# Substitutions in a minibinder against PotA

The target was the spermidine/putrescine import ATP-binding protein PotA from Bacillota.

Target sequence: MTYITEPKNAFVAKFIGESNIVNGIMLEDFVVEFAGGTFKCVDRGFNKMEEVDVVIRPEDLEIAPLEESLLKGTVTSVTFKGVHYEMMVKDGNIDWMVHSTIMKPIGTEIGMNVLPDNIHIMKKVIKK

Starting binder sequence: NNEPPEPGETPAERRRRIIRDLEHSIDILYRRYKEARAAGRYEEAQEIMNIGVELAQQLAEAKQ

All structures and changes in binding described here were predicted by computation, and none was confirmed by measurement.

## 1. Tyrosine 42 to glutamate

Changing the binder's tyrosine 42 to glutamate appeared to impair predicted binding. In the parent sequence, this ring on helix 2 lay against the target's loop residue Val42. The variant could not be placed on the target with confidence, so its contacts were unknown, but a carboxylate would be a poor substitute for an aromatic ring beside valine. Tyr42 was kept.

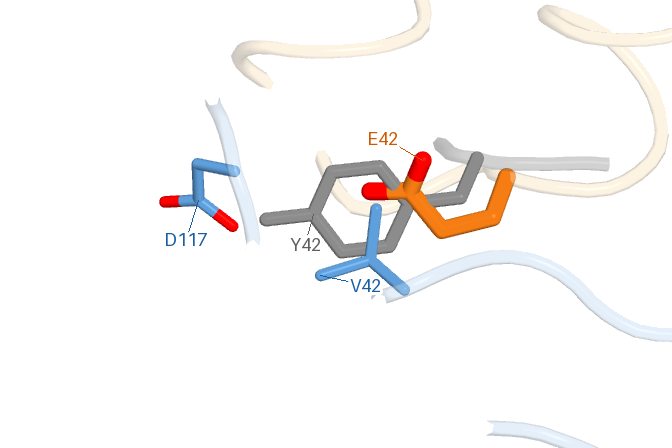
Tyrosine 42 to glutamate, with the old side chain in gray, the new one in orange, and target Val42 and Asp117 in blue. The close-ups each come from a single predicted structure, whose polar contacts are dashed; the text counts only contacts that most of the models share.

## 2. Arginine 37 to glutamate

According to the structural model, arginine 37 to glutamate decreased binding. Arg37 reached from binder helix 1 to hydrogen-bond with the backbone of target Asp117 and Ile119, and rested against target His120. Glutamate gave no reliable pose. Being shorter and unable to donate hydrogen bonds to backbone carbonyls, it probably could not take over that role, and Arg37 stayed.

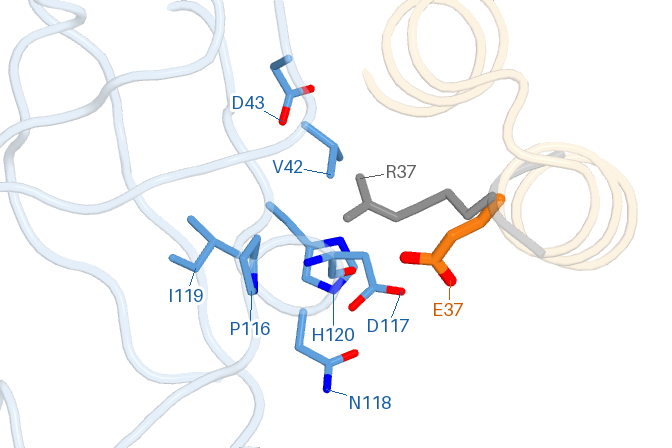
Arginine 37 to glutamate, laid onto the parent's pose, with target residues including Asp117, Ile119 and His120.

## 3. Valine 53 to glutamine

The binder was modified by changing valine 53 to glutamine, and its predicted affinity rose sharply. Valine, on helix 2, had touched target Phe15 and Met122. Glutamine kept Met122, exchanged Phe15 for Phe11 and Ile126, and hydrogen-bonded to the backbone of the target's loop residue Lys123. The likely advantage was a longer side chain that could pack along its stem while offering a polar tip to the main chain.

Elsewhere, binder Asp27 gained a salt bridge with target Lys14, and binder Leu29 and Tyr42 met target Phe15 and Asp117, respectively. Binder Ile26, Tyr30 and Gln57 lost their respective contacts with target Phe15, Ile16 and Phe11. This variant became the parent sequence.

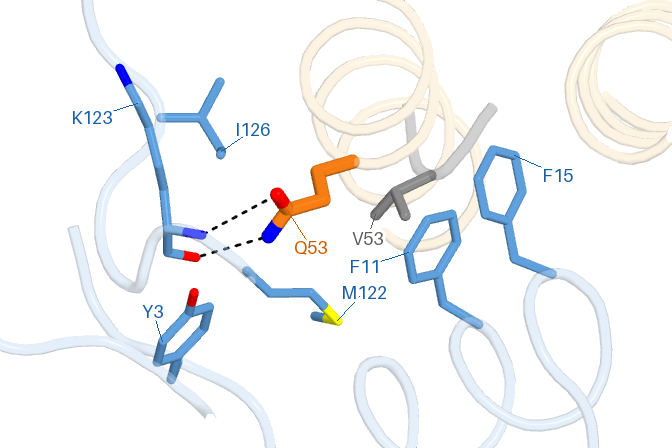
Valine 53 to glutamine, with target residues including Phe11, Phe15, Met122, Lys123 and Ile126.

## 4. Glutamine 53 to tryptophan

Put simply, glutamine 53 to tryptophan was predicted to leave the binder sticking about as tightly as before. The indole preserved the packing against target Phe11 and Met122 and the hydrogen bond to the Lys123 backbone. It reached target Pro7 and Lys8 but gave up Ile126, while binder Met49 lost target Phe15. That such different side chains fared alike suggested that their shared contacts mattered more than size. The parent sequence retained Gln53.

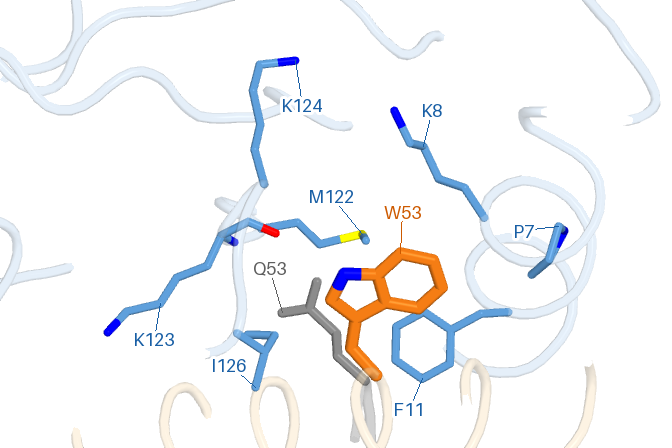
Glutamine 53 to tryptophan, with target residues including Pro7, Lys8, Phe11, Met122 and Lys123.

## 5. Tyrosine 33 to threonine and asparagine 50 to tyrosine

Together, tyrosine 33 to threonine and asparagine 50 to tyrosine appeared to impair modelled binding severely. Binder Tyr33 had spanned Phe15 on a target helix and His120 on a target strand, hydrogen-bonding to the histidine, while binder Asn50 lay against target Lys123. No dependable complex emerged for the variant. Threonine was probably too short to bridge that gap, although crowding from the new tyrosine could also have contributed. Neither substitution was kept.

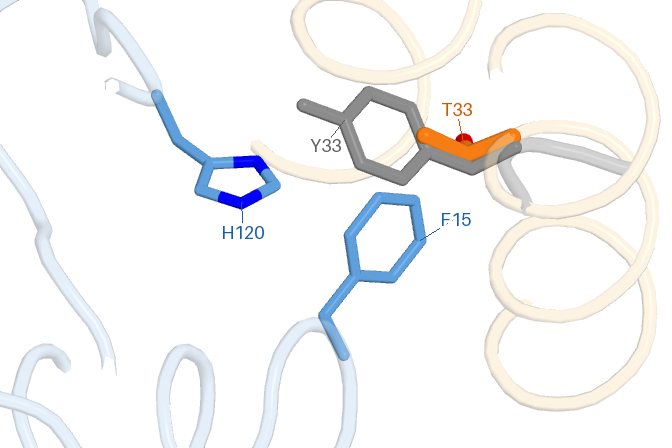
Tyrosine 33 to threonine, laid onto the parent's pose, with target Phe15 and His120.

## 6. Glutamine 53 to isoleucine

In the structural model, glutamine 53 to isoleucine greatly decreased binding. Isoleucine still touched target Met122 and Ile126, but lost Phe11 and the hydrogen bond to the Lys123 backbone. Binder Lys34 also came close to the like charge of target Arg57. Hydrophobic packing alone seemed insufficient at position 53, as it had with the original valine, and glutamine stayed.

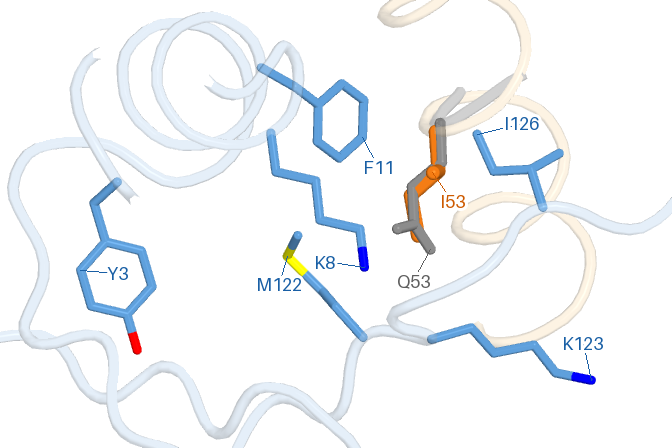
Glutamine 53 to isoleucine, with target residues including Phe11, Met122, Lys123 and Ile126.

## 7. Aspartate 27 to glutamate and tyrosine 33 to glutamine

This variant combined aspartate 27 to glutamate with tyrosine 33 to glutamine, and its computed affinity fell steeply. The substitutions altered both the salt-bridge partner of target Lys14 and the ring that met target Phe15 and His120, and the resulting pose was uncertain. Since glutamate preserved the charge, loss of the ring was the more plausible cause, though the pair did not isolate it. The parent sequence was unchanged.

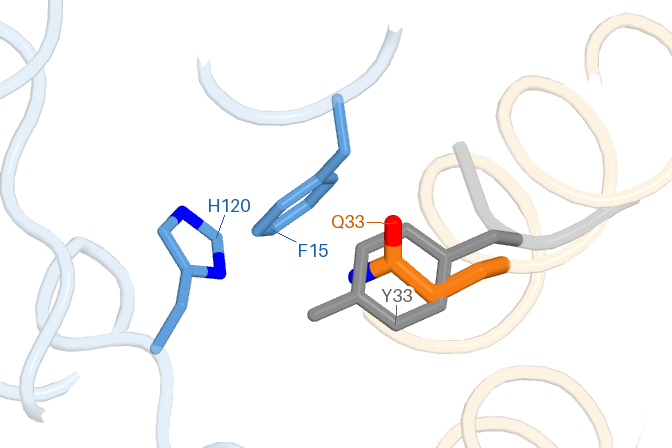
Tyrosine 33 to glutamine, with target Phe15 and His120.

## 8. Glycine 52 to asparagine and glutamate 54 to aspartate

With glycine 52 to asparagine and glutamate 54 to aspartate, the binder was expected to stick far less tightly. On helix 2, Gly52 had only grazed target Phe11 and Phe15, and Glu54 had scarcely reached target Ile126. Those faint contacts explained little, and the variant had no trustworthy pose. Asparagine may have crowded the target's rings, or aspartate may have weakened the binder helix. Both were dropped.

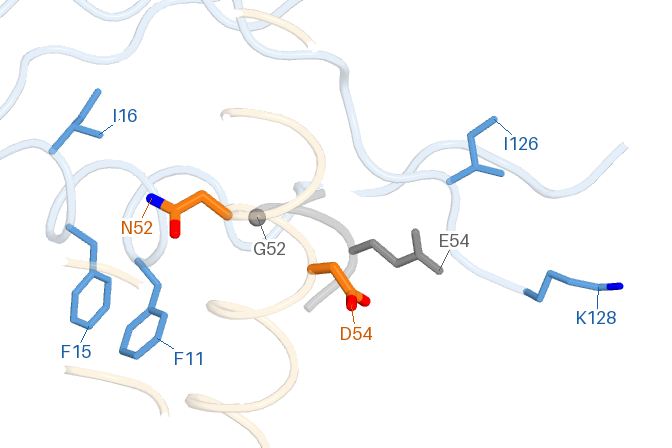
Glycine 52 to asparagine and glutamate 54 to aspartate, with target residues including Phe11, Phe15 and Ile126.

## 9. Glycine 52 to phenylalanine

On its own, glycine 52 to phenylalanine appeared to impair predicted binding badly. An added ring near target Phe11 and Phe15 could in principle have packed with them, yet the model found no convincing placement for the binder. The absence of a side chain may have been what let helix 2 approach those rings closely. Gly52 remained.

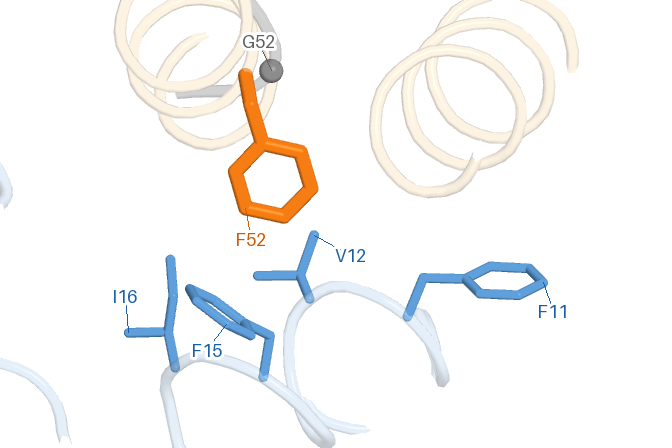
Glycine 52 to phenylalanine, with target Phe11, Val12, Phe15 and Ile16.

## 10. Glutamine 53 to glutamate

According to the model, glutamine 53 to glutamate decreased binding by a wide margin, and left the binder's position unresolved. Glutamate has nearly the shape of glutamine but carries a charge and lacks the amide's hydrogen-bond donor. It presumably suited neither the backbone of target Lys123 nor the nonpolar surfaces of target Phe11 and Met122. It was not carried forward.

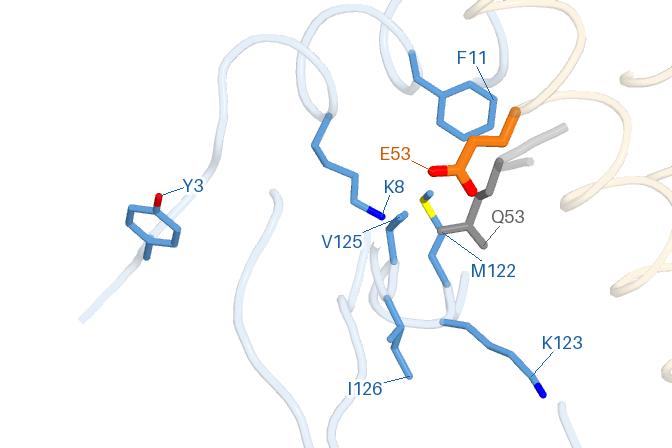
Glutamine 53 to glutamate, with target residues including Phe11, Met122, Lys123 and Ile126.

## 11. Tyrosine 30 to leucine and alanine 56 to glycine

The binder was altered through tyrosine 30 to leucine and alanine 56 to glycine, and its predicted affinity rose substantially. On helix 1, Tyr30 had packed only against target Phe15, whereas leucine met Phe11, Lys14 and Phe15 along one face of the target helix. On helix 2, Ala56 had rested on target Phe11, whereas glycine merely brushed Lys8, Asn9 and Phe11.

The binder also shifted. Its Ile26 reached target Phe11, its Arg37 gained a salt bridge with target Asp43, and its Gln53 added a backbone hydrogen bond with target Asn9. Binder Leu29 lost target Phe15, and binder Met49 lost target Ile16. The smaller residues may have let the helices settle into a better fit, but neither could be credited separately. Both entered the parent sequence.

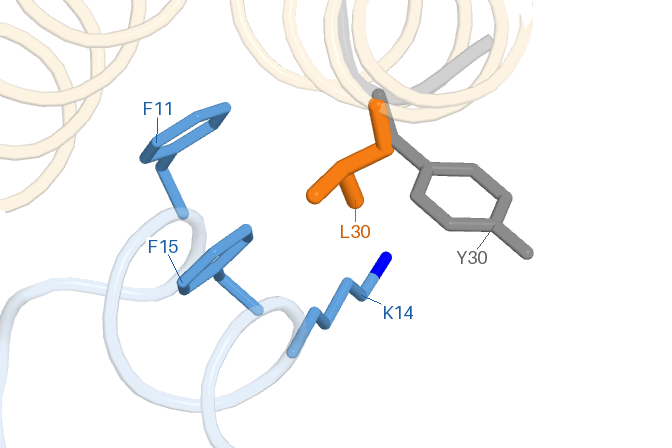
Tyrosine 30 to leucine, with target Phe11, Lys14 and Phe15.

## 12. Leucine 30 to tryptophan

In short, leucine 30 to tryptophan was predicted to make the binder hold much less tightly. Like the earlier tyrosine, tryptophan packed against target Phe15 alone, giving up Phe11 and Lys14. Binder Tyr42 meanwhile traded packing on target Asp117 for a hydrogen bond to it. A compact, branched side chain seemed to fit this helical face better than a broad ring, and Leu30 was retained.

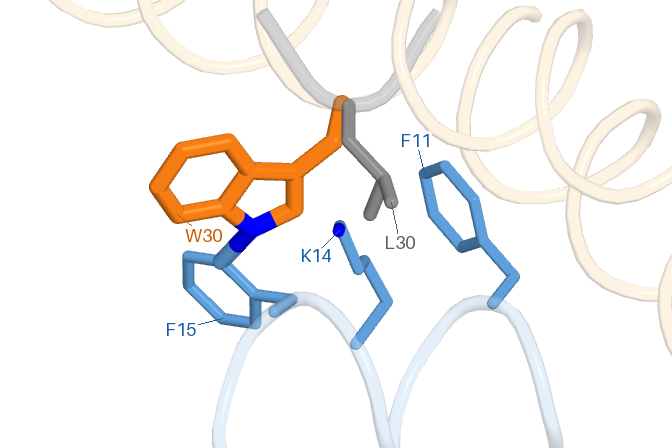
Leucine 30 to tryptophan, with target Phe11, Lys14 and Phe15.

## 13. Glutamine 53 to glutamate

Made in the parent sequence carrying Leu30 and Gly56, glutamine 53 to glutamate appeared to impair computed binding heavily. This time the contacts could be read. Glutamate kept target Phe11 but lost Met122 and the hydrogen bonds with Asn9 and Lys123, and binder Ala60 parted from target Lys8. This supported the inference that the site favored a neutral hydrogen-bond donor. Gln53 stayed.

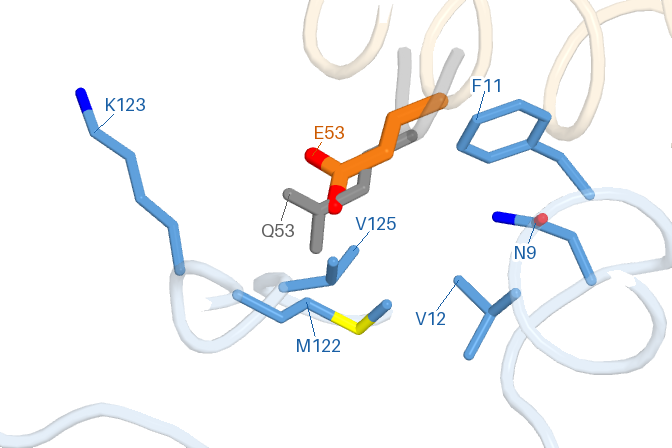
Glutamine 53 to glutamate, with target residues including Asn9, Phe11, Met122 and Lys123.

## 14. Glycine 52 to phenylalanine

The structural model indicated that glycine 52 to phenylalanine, in the current parent sequence, strongly decreased binding. Where glycine had skimmed target Phe11, the ring packed against Val12 and Phe15. However, binder Met49 lost target Phe15, and binder Gln53 lost target Asn9 and Phe11. The added bulk seemed to make its contacts at its neighbors' expense, and glycine was kept.

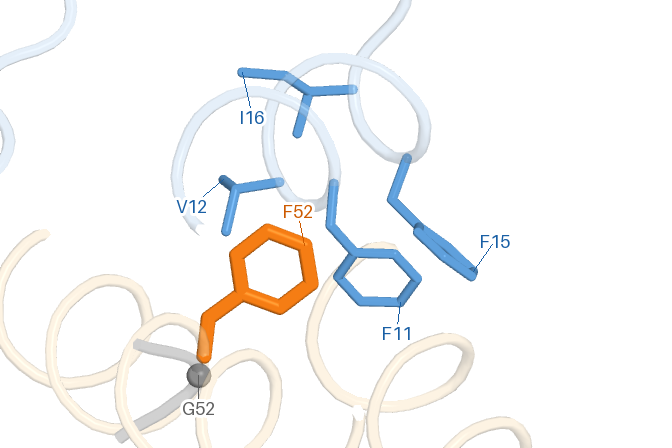
Glycine 52 to phenylalanine, with target Phe11, Val12, Phe15 and Ile16.

## 15. Isoleucine 26 to tryptophan and glutamine 46 to histidine

When the binder received isoleucine 26 to tryptophan and glutamine 46 to histidine, its predicted affinity dropped sharply. Ile26 had leaned on target Phe11 from helix 1, and Gln46 on the target's loop residue Phe46 from helix 2. Either new ring might have fitted poorly against its phenylalanine, but without a credible pose the cause remained open. Neither substitution was adopted.

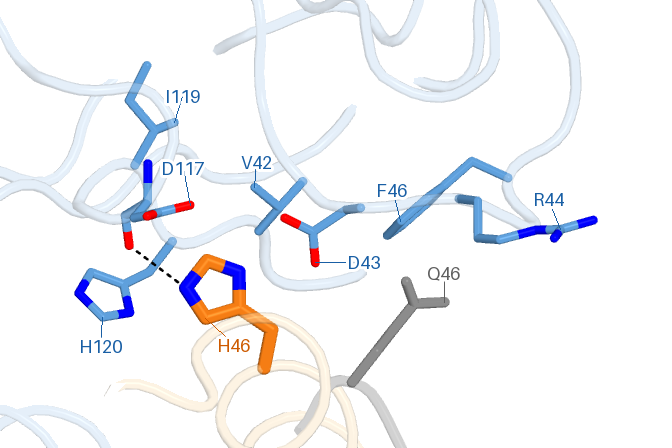
Glutamine 46 to histidine, with target residues including Asp43, Arg44, Phe46 and His120.

## 16. Glycine 52 to tyrosine and alanine 60 to tyrosine

Put simply, glycine 52 to tyrosine with alanine 60 to tyrosine made the modelled binder stick far less tightly. Tyr52 packed against target Phe15 and Ile16 and hydrogen-bonded to the Ile16 backbone, while Tyr60 added target Phe11 to the existing Lys8 contact.

The pose moved, however. Binder Ile26 and Leu30 left target Phe11 and picked up Phe15 and Ile16, respectively, and binder Asp27 lost its salt bridge with target Lys14. Bulk at position 52 again seemed disruptive, though Tyr60 may have shared the blame. The parent sequence stood.

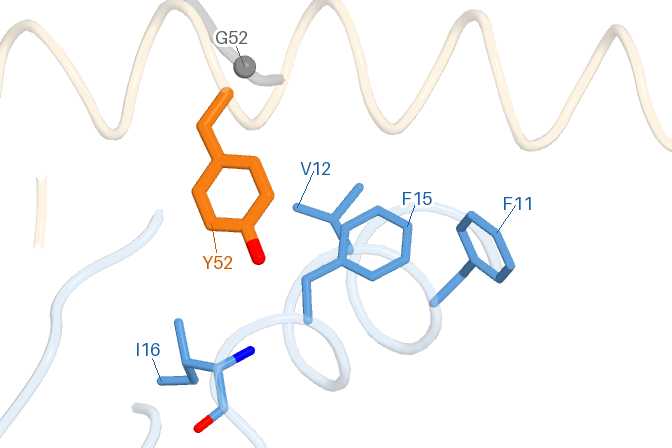
Glycine 52 to tyrosine, with target Phe11, Val12, Phe15 and Ile16.

## 17. Arginine 37 to asparagine and glutamine 53 to histidine

Arginine 37 to asparagine, paired with glutamine 53 to histidine, appeared to impair predicted binding greatly. Asn37 still bonded to the backbone of target Asp117, but lost Ile119, His120 and the Asp43 salt bridge. His53 kept the hydrogen bonds with target Asn9 and Lys123, yet exchanged Phe11 and Met122 for Glu6, Val12 and Val125. Either the shorter reach at 37 or the altered packing at 53 could have accounted for the decline, and both were discarded.

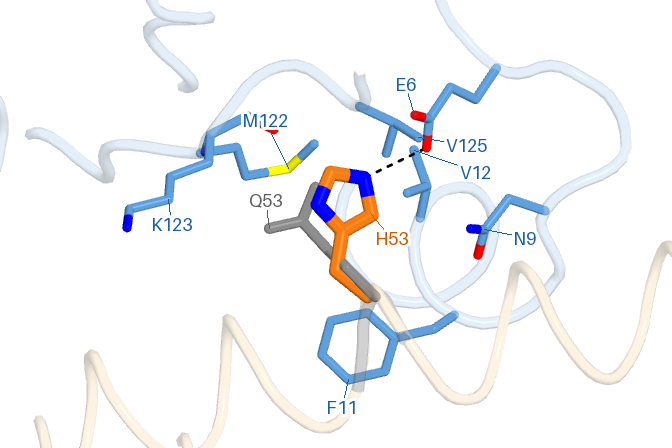
Glutamine 53 to histidine, with target residues including Glu6, Asn9, Phe11, Met122 and Lys123.

## 18. Aspartate 27 to histidine and leucine 29 to isoleucine

According to the structural model, aspartate 27 to histidine with leucine 29 to isoleucine decreased binding severely. His27 made no lasting contact in place of the salt bridge to target Lys14, while Ile29 packed against target Phe11, which leucine had hardly reached. Binder Glu23 took over the bridge and binder Gln46 met target Asp43, but binder Leu30 lost target Phe11 and Lys14, and binder Gln53 also lost Phe11. The replacement bridge apparently could not offset that lost packing, whichever substitution caused it. Neither was kept.

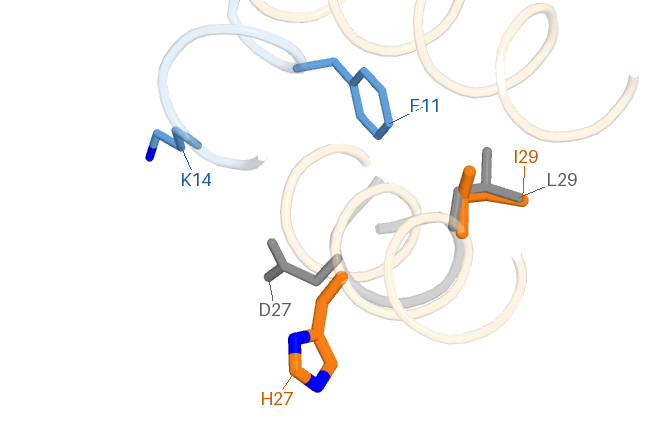
Aspartate 27 to histidine and leucine 29 to isoleucine, with target Phe11 and Lys14.

## What the predictions favored

The best design carried valine 53 to glutamine, tyrosine 30 to leucine and alanine 56 to glycine. It was predicted to bind far better than the starting binder, with a confidently modelled interface.

Final binder sequence: NNEPPEPGETPAERRRRIIRDLEHSIDILLRRYKEARAAGRYEEAQEIMNIGQELGQQLAEAKQ

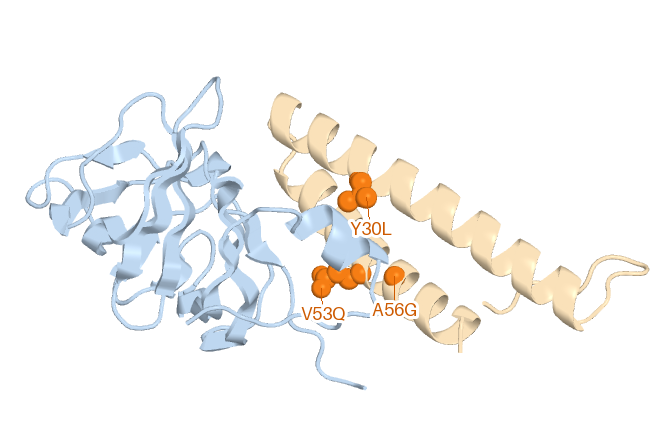
The whole final complex, with the target in pale blue, the binder in pale orange and the side chains that differ from the start as orange spheres.

Against the target helix bearing Phe11, Lys14 and Phe15, the predictions favored moderately sized nonpolar side chains, namely binder Ile26, Leu30 and Met49, with Asp27 pairing with the lysine. They also favored leaving room nearby, with glycine at binder position 52 and possibly at 56, where it was tested only alongside Leu30.

Along the target's strand and its flanking residues, they favored side chains that both packed and hydrogen-bonded. Binder position 53 did best with a neutral donor that reached the backbone of target Lys123 while touching Phe11 and Met122, and glutamine and tryptophan fared about equally. Binder Tyr33 linked target Phe15 to His120, and binder Arg37 joined target Asp43 to the backbone of Asp117 and Ile119. At the target's loop, binder Tyr42, Glu43 and Gln46 met Val42, Arg44 and Phe46, respectively.

The predictions disfavored bulk at binder position 52, tryptophan at 30, glutamate at 37, 42 or 53, and valine or isoleucine at 53. Removing the ring at 33 also looked costly, although that was seen only in paired substitutions.